# Side-chain preferences of a minibinder against acyl carrier protein

## The target and its site

The target was an acyl carrier protein from Bacillota, a member of a family of small proteins that ferry acyl intermediates between enzymes. The sequence used may represent a single domain.

Target sequence: MNDYKKKIIEILNTIFDEYEGEITEDLVKEDIDQWDSLASAQIIMAIENEFNKHLSDEEVASINSVANILKLVIGDDIYGVL

The site was largely helical, and the starting point against it was a 77-residue minibinder.

Starting binder sequence: MSPEERAAEIIRSLEEAGRRGLPEELVRFLINLMRSMLADVAENVPDPEEAEAKAEYILAYFEDILEGAEKRIARAQ

The two are predicted to dock like this:
Amino acid sequence: MNDYKKKIIEILNTIFDEYEGEITEDLVKEDIDQWDSLASAQIIMAIENEFNKHLSDEEVASINSVANILKLVIGDDIYGVL
Amino acid sequence: MSPEERAAEIIRSLEEAGRRGLPEELVRFLINLMRSMLADVAENVPDPEEAEAKAEYILAYFEDILEGAEKRIARAQ
């Protein structure tokens, strides 16, 4: 769980390499100047590659805040159904 | 300009952005994503006016992505 969060933060730091603050759960798309449509697509690509996930259209639409990105990866897939 | 012509122009522009520094994997991902979204509209949206409107939004989204790619490339140079 913490490892997944660390990986997501590393992805975001790589993409937002000119952002001078700490990437926190409170940040939304509007808080980061570099967070344009290309950056959102890069985040989607990185999530799909790193976690072997395919994101639905609804999940893609939620790539607008750090909290939502964390929920996509940490909240839903860690506890697979037995 | 037709949706097909706009899509082709976007693909050409993404490929040129790749030659100018945008990562090749990202270029391929974007092209495949746009094609997938447009194909999904064609297969799953039976109303022609709704399908055309959805295709228009998809194309505009990728044209906005190209604008971001130009900024990224300019900043790196």
């Amino acid at each position: 769980m913490n490892d997944y969060k660390k990986k997501i933060i590393e992805i975001l730091n790589t993409i937002f390499d000119e952002y001078e603050g700490e990437i926190t759960e409170d940040l939304v798309k509007e808080d980061i100047d570099q967070w344009d449509s290309l950056a959102s697509a890069q985040i989607i690509m990185a999530i799909e590659n790193e976690f072997n996930k395919h994101l639905s259209d609804e999940e893609v639409a939620s790539i607008n805040s750090v909290a939502n990105i964390l929920k996509l990866v940490i909240g839903d897939d860690i506890y697979g159904v037995l | 300009m037709s949706p097909e012509e706009r899509a082709a122009e976007i693909i050409r522009s993404l490929e040129e952005a790749g030659r100018r520094g945008l990562p090749e994997e990202l270029v391929r991902f974007l092209i495949n994503l746009m094609r997938s979204m447009l194909a999904d509209v064609a297969e799953n949206v039976p109303d022609p006016e709704e399908a055309e409107a959805k295709a228009e939004y998809i194309l505009a989204y990728f044209e906005d992505i190209l604008e971001g790619a130009e900024k990224r490339i300019a900043r790196a140079q």

On the target, the site comprised loop residue D36 and helical residues S37, L38, A39, A41, Q42, I44, M45, E48, N49, D57 and V60, a hydrophobic patch with polar and acidic borders. All structures and outcomes described here came from computational prediction, not from measurement.

The binder initially engaged this surface through two helices. In helix 2, E25 lay against target M45 and hydrogen-bonded to N49, L26 contacted L38, Q42 and M45, F29 covered I44 and M45, and D40 sat near the like charge of D57. In helix 3, D64 hydrogen-bonded to target S37, I65 rested on S37 and L38, and R72 lay along L38 while hydrogen-bonding to Q42. Each variant was made from, and compared with, the best design so far, termed the template.

## Around target L38 and I44

The mutation R72→I was predicted to impair binding. The binder's isoleucine still touched target L38 but could not reproduce the hydrogen bond to Q42, while binder Y61 picked up a contact with target S37. A short, branched hydrocarbon may be poorly suited to this partly polar edge of an acidic protein.

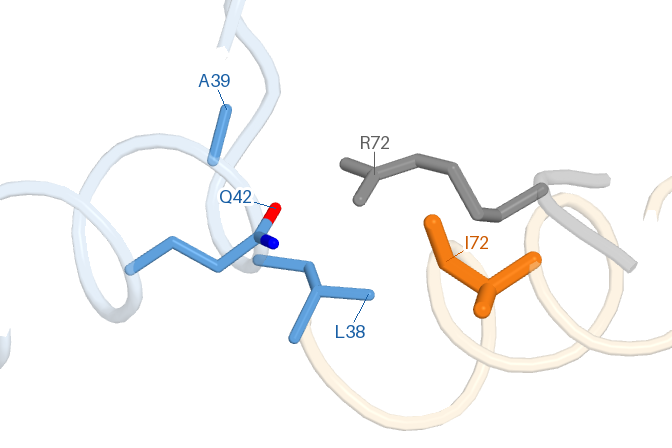
Binder R72→I beside target L38, A39 and Q42, with the old side chain in gray, the new one in orange and target residues in blue. Each close-up shows one of several predicted models, with close polar atoms joined by dashes; only those that persist from model to model count as bonds in the text.

I65→R gave a large predicted loss. Isoleucine had rested on target S37 and L38, whereas the arginine variant could not be placed on the target with confidence. Its new contacts were therefore unknown, although burying a long, charged side chain against a leucine would plausibly be costly.

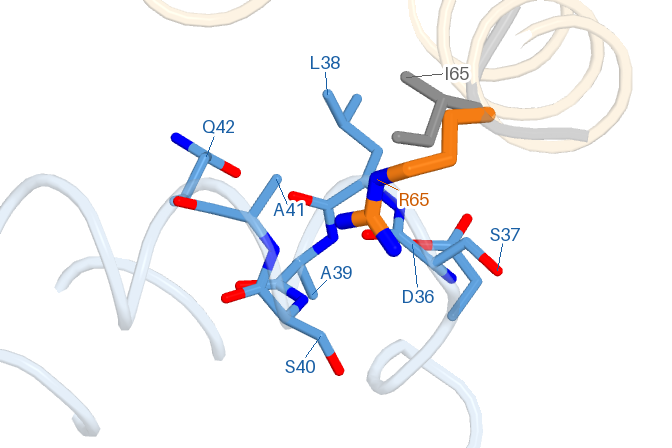
Binder I65→R, superimposed on the template's pose, with target D36 through Q42.

With L33→M, the design ranked better. The binder's leucine had made no consistent contact with the target, and methionine just reached target I44, while binder L26 lost its contact with L38. An unbranched, flexible side chain may fit the hydrophobic surface more easily, but so light a touch explained the result only in part. This variant became the template.

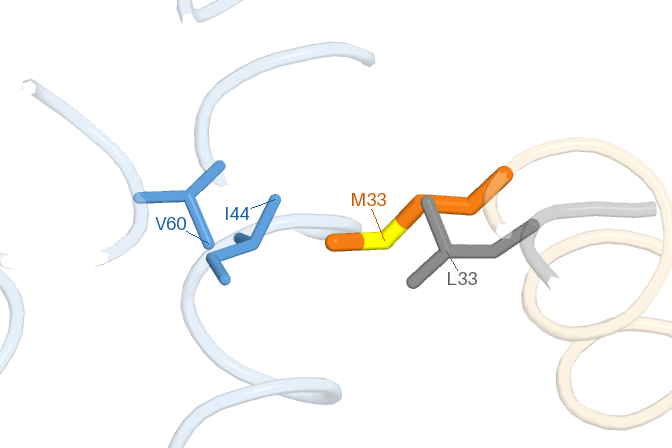
Binder L33→M near target I44 and V60.

A69→E was predicted to diminish binding sharply. The alanine in helix 3 had only grazed target L38, and with glutamate no reliable binding arrangement emerged. A light contact need not imply spare room: the larger side chain may have crowded L38, besides bringing a charge to a nonpolar neighbor.

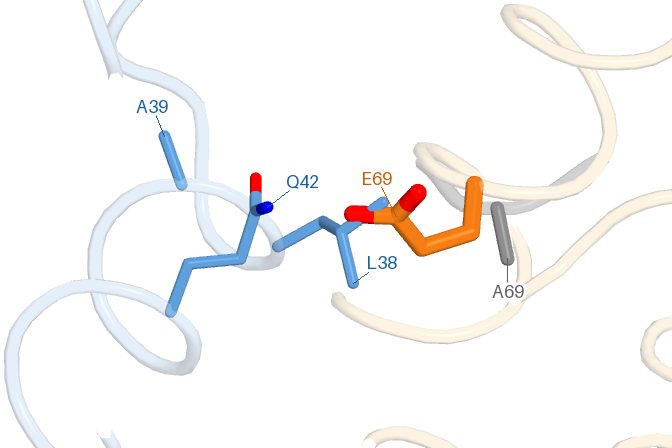
Binder A69→E, overlaid on the template's pose, with target L38, A39 and Q42.

R72→K left predicted binding essentially unchanged, and arginine was retained. In this template, R72 formed a salt bridge with target D36 as well as contacting L38 and hydrogen-bonding to Q42. Lysine kept only the L38 contact, and binder E25 gained one with target M45. Those particular polar bonds thus seemed dispensable. What lysine shared with arginine, and isoleucine lacked, was a long, flexible chain ending in a positive charge.

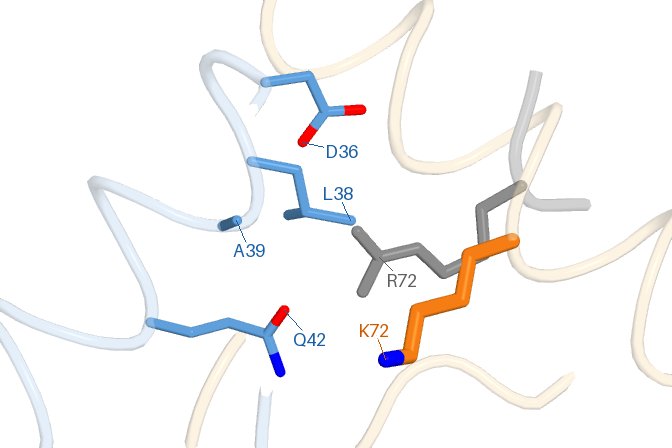
Binder R72→K alongside target D36, L38, A39 and Q42.

## Helix 2 across the hydrophobic patch

The F29→T variant was a much poorer predicted binder. The phenyl ring had spanned target I44, M45 and E48, of which threonine reached only M45. The binder also shifted on the target, bringing its L26 against L38 and breaking the hydrogen bond from its E25 to N49. The broad ring probably both covered nonpolar surface and held helix 2 in register, roles that a small polar residue could not fill.

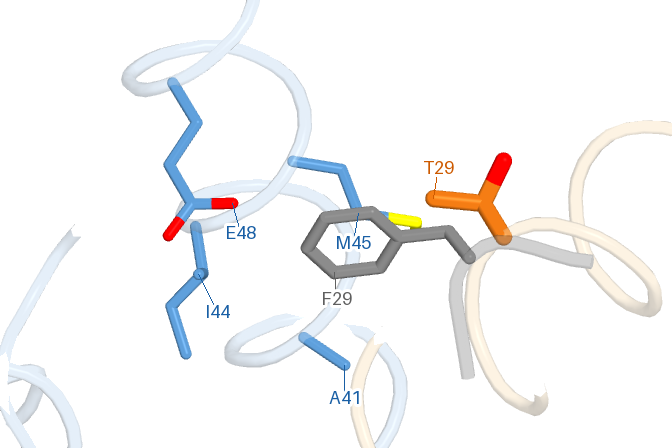
Binder F29→T opposite target A41, I44, M45 and E48.

L30→I was predicted to improve binding. Leucine had merely brushed target L38 and A41, whereas isoleucine settled against A41. Contacts also appeared between binder E25 and target M45, and between binder M37 and target V60. Isoleucine branches closer to the backbone than leucine, which may have placed its bulk where the target's small alanine left space. The mutation was carried forward with L33→M in the new template.

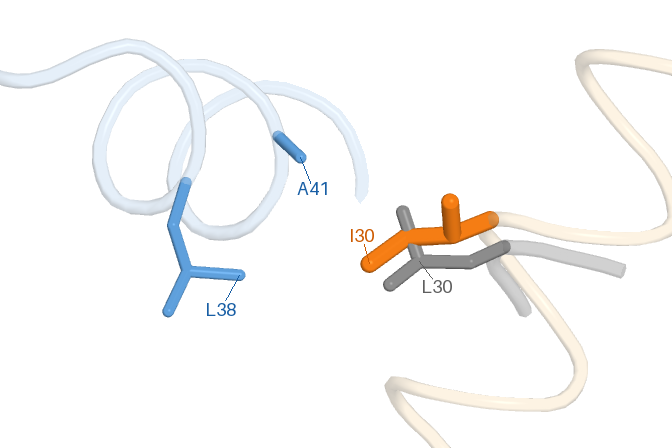
Binder L30→I next to target L38 and A41.

L26→T ranked worse. The binder's leucine had lain firmly against target Q42 and M45, but threonine only skimmed these residues and L38. A new contact between binder L22 and target L38 did not make up the difference. The shorter, more polar side chain probably left this part of the interface underfilled.

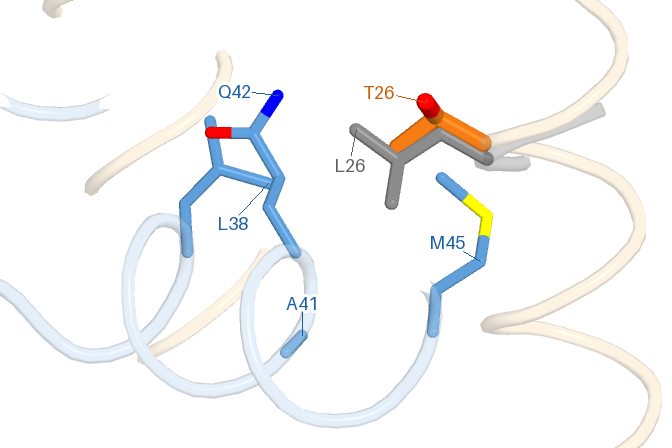
Binder L26→T among target L38, A41, Q42 and M45.

A predicted loss followed M37→L. The binder's methionine had extended to target D57 and V60, while leucine made only marginal contact with D57 and none with V60. Since both residues are hydrophobic and similar in volume, the difference more likely lay in methionine's reach and flexibility.

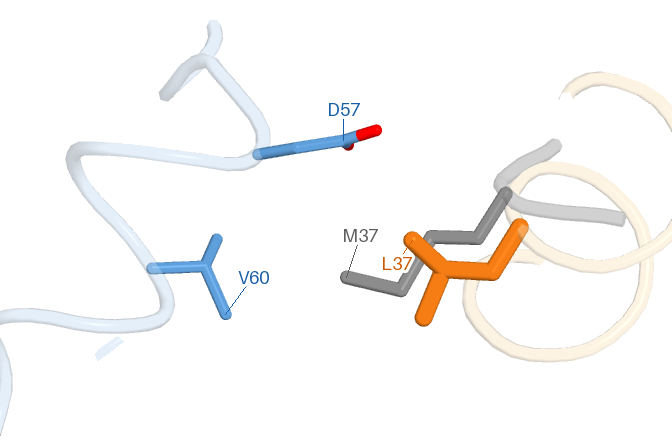
Binder M37→L facing target D57 and V60.

## Helix 3 opposite target S37 and L38

A69→L was predicted to impair binding severely. Leucine made fuller contact with target L38 than alanine had, but on helix 2, binder E25 lost its hydrogen bond to N49 and binder M37 its contact with V60. The added bulk may have acted as a wedge that unsettled the rest of the interface. As both charged and hydrophobic replacements had been unfavorable here, size was the simplest common explanation.

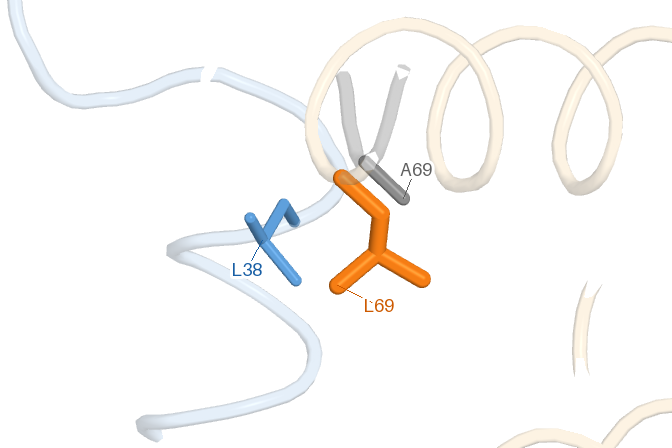
Binder A69→L beside target L38.

Tested on the current template, I65→R ranked far worse. As before, isoleucine's contacts with target S37 and L38 gave way to a complex that could not be modelled with confidence. The two adopted mutations in helix 2 had evidently not made arginine acceptable at this position.

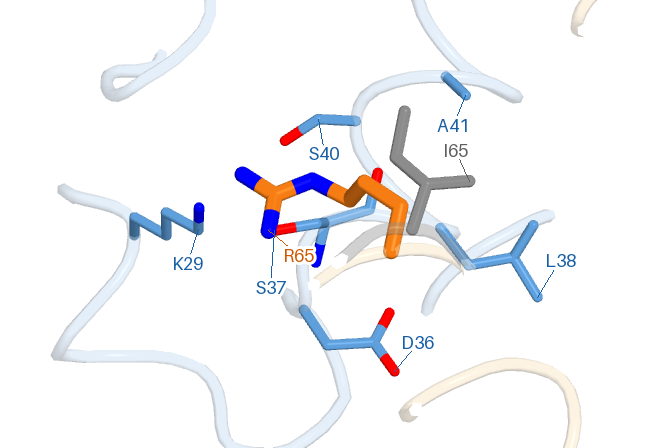
Binder I65→R, placed in the template's pose, with target K29, D36, S37, L38, S40 and A41.

The I65→Q variant was a far poorer predicted binder. Here too, the side chain that had rested on target S37 and L38 was removed and no dependable pose was found. Because glutamine is neutral, positive charge could not be the whole problem at position 65. Both replacements were polar and longer than isoleucine, suggesting a need for compact hydrophobic packing.

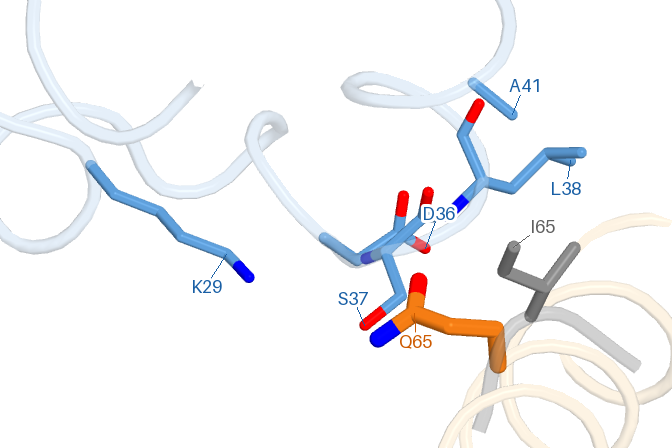
Binder I65→Q, superimposed on the template's pose, with target K29, D36, S37, L38 and A41.

## Around target M45

F29→Y was predicted to diminish binding. Tyrosine preserved the binder ring's contacts with target I44, M45 and E48 and added a hydrogen bond to E48, so the contacts alone did not account for the outcome. One possibility was that removing water from the hydroxyl and the carboxylate cost more than their bond returned. Together with the threonine variant, this pointed to a preference for a large, wholly nonpolar side chain.

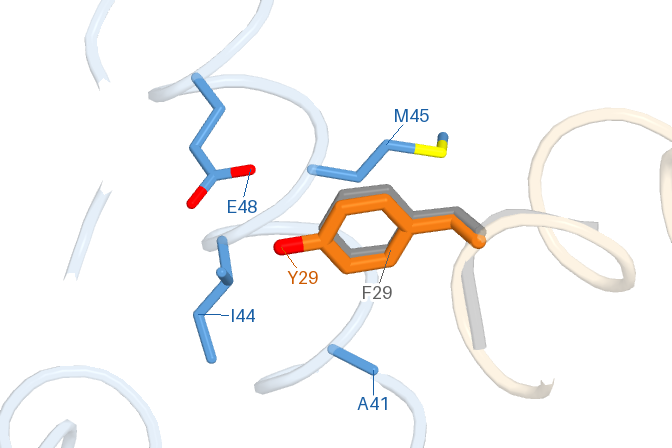
Binder F29→Y against target A41, I44, M45 and E48.

For E25→Y, the outcome was a predicted loss. The binder's glutamate had lain against target M45 and hydrogen-bonded to N49, and tyrosine retained only the M45 contact. Although aromatic rings often pair well with methionine, a bulky, rigid ring may have been awkward at this polar margin.

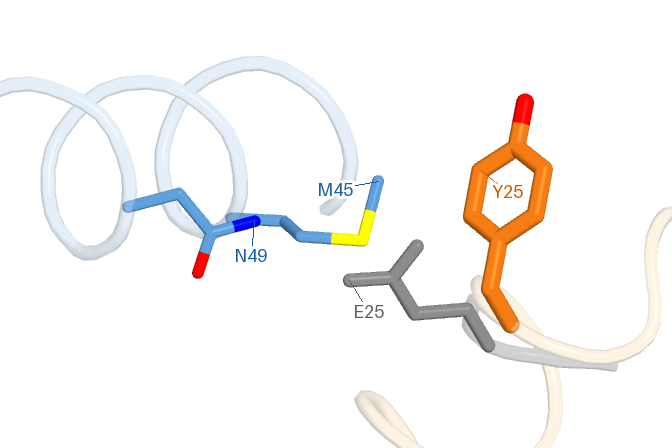
Binder E25→Y near target M45 and N49.

E25→S ranked about level with the template and was not adopted. Serine made no hydrogen bond to target N49 and scarcely reached M45. Glutamate's interactions therefore appeared to contribute little on balance, and the missing N49 bond was unlikely by itself to explain the tyrosine result.

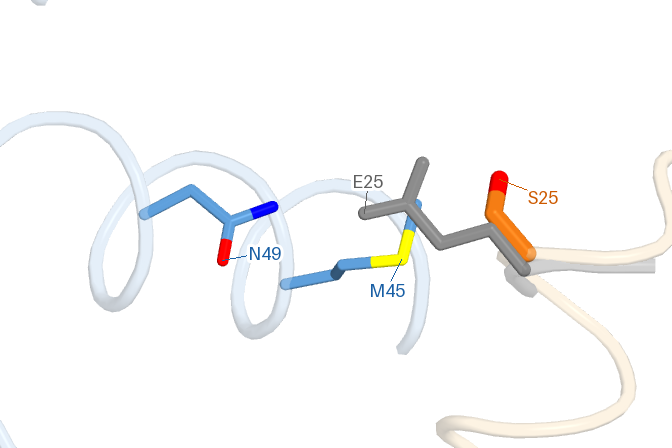
Binder E25→S near target M45 and N49.

The E25→F variant ranked worse. Like tyrosine, phenylalanine contacted target M45 without bonding to N49. On helix 3, binder D64 also lost both its hydrogen bond and its packing with target S37. With serine tolerated and both rings disfavored, aromatic bulk seemed the likelier liability, here perhaps disturbing the seating of the other helix.

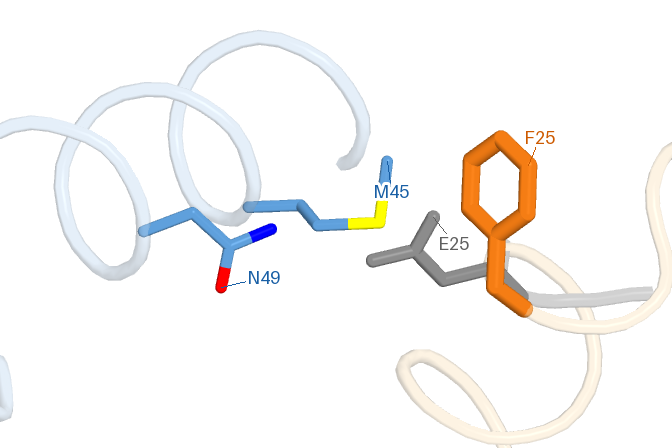
Binder E25→F near target M45 and N49.

L26→Y produced a large predicted loss. Tyrosine maintained leucine's contacts with target Q42 and M45 and gained a hydrogen bond to Q42. However, binder E25 no longer bonded to target N49, and binder M37 no longer reached V60. The ring may have been too large to let helix 2 lie flat. Taken with the threonine variant, this suggested a space best matched by a medium-sized aliphatic residue.

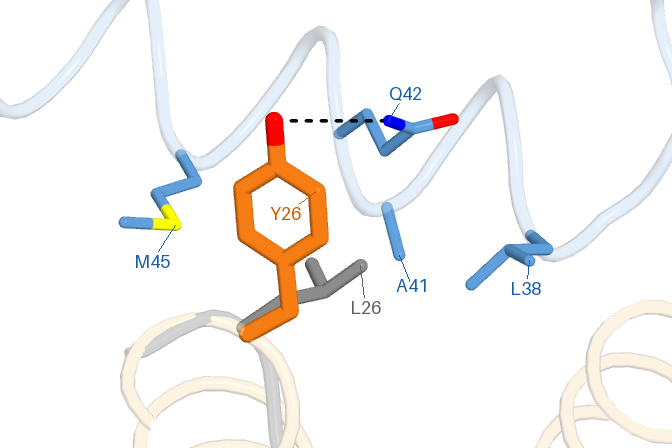
Binder L26→Y among target L38, A41, Q42 and M45.

## The edge near target V60

Y61→F made no appreciable difference to predicted binding, so the template kept tyrosine. That helix 3 residue had lightly touched target I44 and V60, whereas phenylalanine lightly touched S37. The hydroxyl appeared to matter little. Binder M37 also lost its contact with target V60 without a net penalty, a caution against attributing the other outcomes to that contact alone.

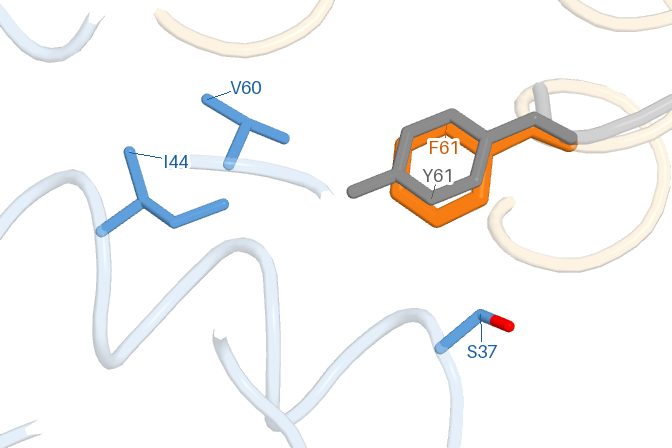
Binder Y61→F with target S37, I44 and V60.

## The resulting complex

The best design carried L30→I/L33→M. It ranked far better than the starting binder, and its interface was predicted with confidence. Each mutation had given a predicted gain when introduced, and in the resulting model binder I30 packed against target A41 and binder M33 against I44.

Final binder sequence: MSPEERAAEIIRSLEEAGRRGLPEELVRFIINMMRSMLADVAENVPDPEEAEAKAEYILAYFEDILEGAEKRIARAQ

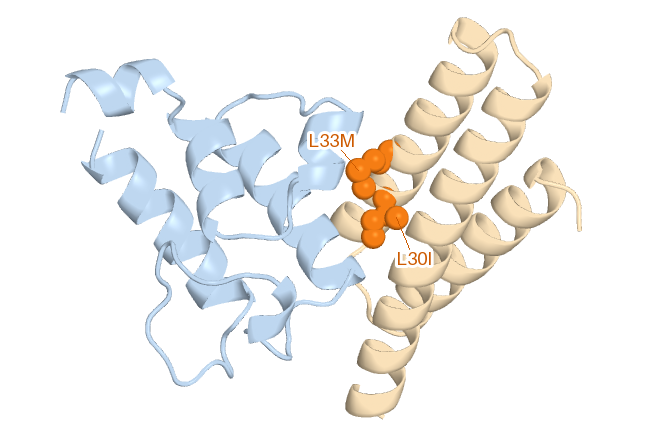
The whole final complex, with the target in pale blue, the binder in pale orange and the side chains that differ from the start as orange spheres.

## What the target wants from a binder

The predictions favored closely fitted nonpolar side chains over target L38, A41, I44 and M45. On binder helix 2, this meant leucine at 26 against Q42 and M45, phenylalanine at 29 across I44, M45 and E48, and isoleucine at 30 over A41. Flexible methionines were preferred to leucines at 33 and 37, reaching toward I44 and toward D57 and V60, respectively. On helix 3, the models favored isoleucine at 65 against target S37 and L38, with a small alanine at 69.

The margins allowed more choice. Binder position 72 accepted either long, basic residue, position 25 either glutamate or serine, and position 61 either tyrosine or phenylalanine. Binder D64, which hydrogen-bonded to target S37, and D40, which remained near the like-charged D57, were not varied, so their contributions stayed unknown.

The predictions argued most strongly against long polar residues at binder position 65, added bulk at 69, tyrosine at 26 and threonine at 29. They also disfavored aromatic rings at 25, threonine at 26, tyrosine at 29 and isoleucine at 72. Both variants that added a hydrogen bond through a tyrosine were poorer predicted binders, whereas both predicted gains came from changing the shape of a side chain that was already hydrophobic.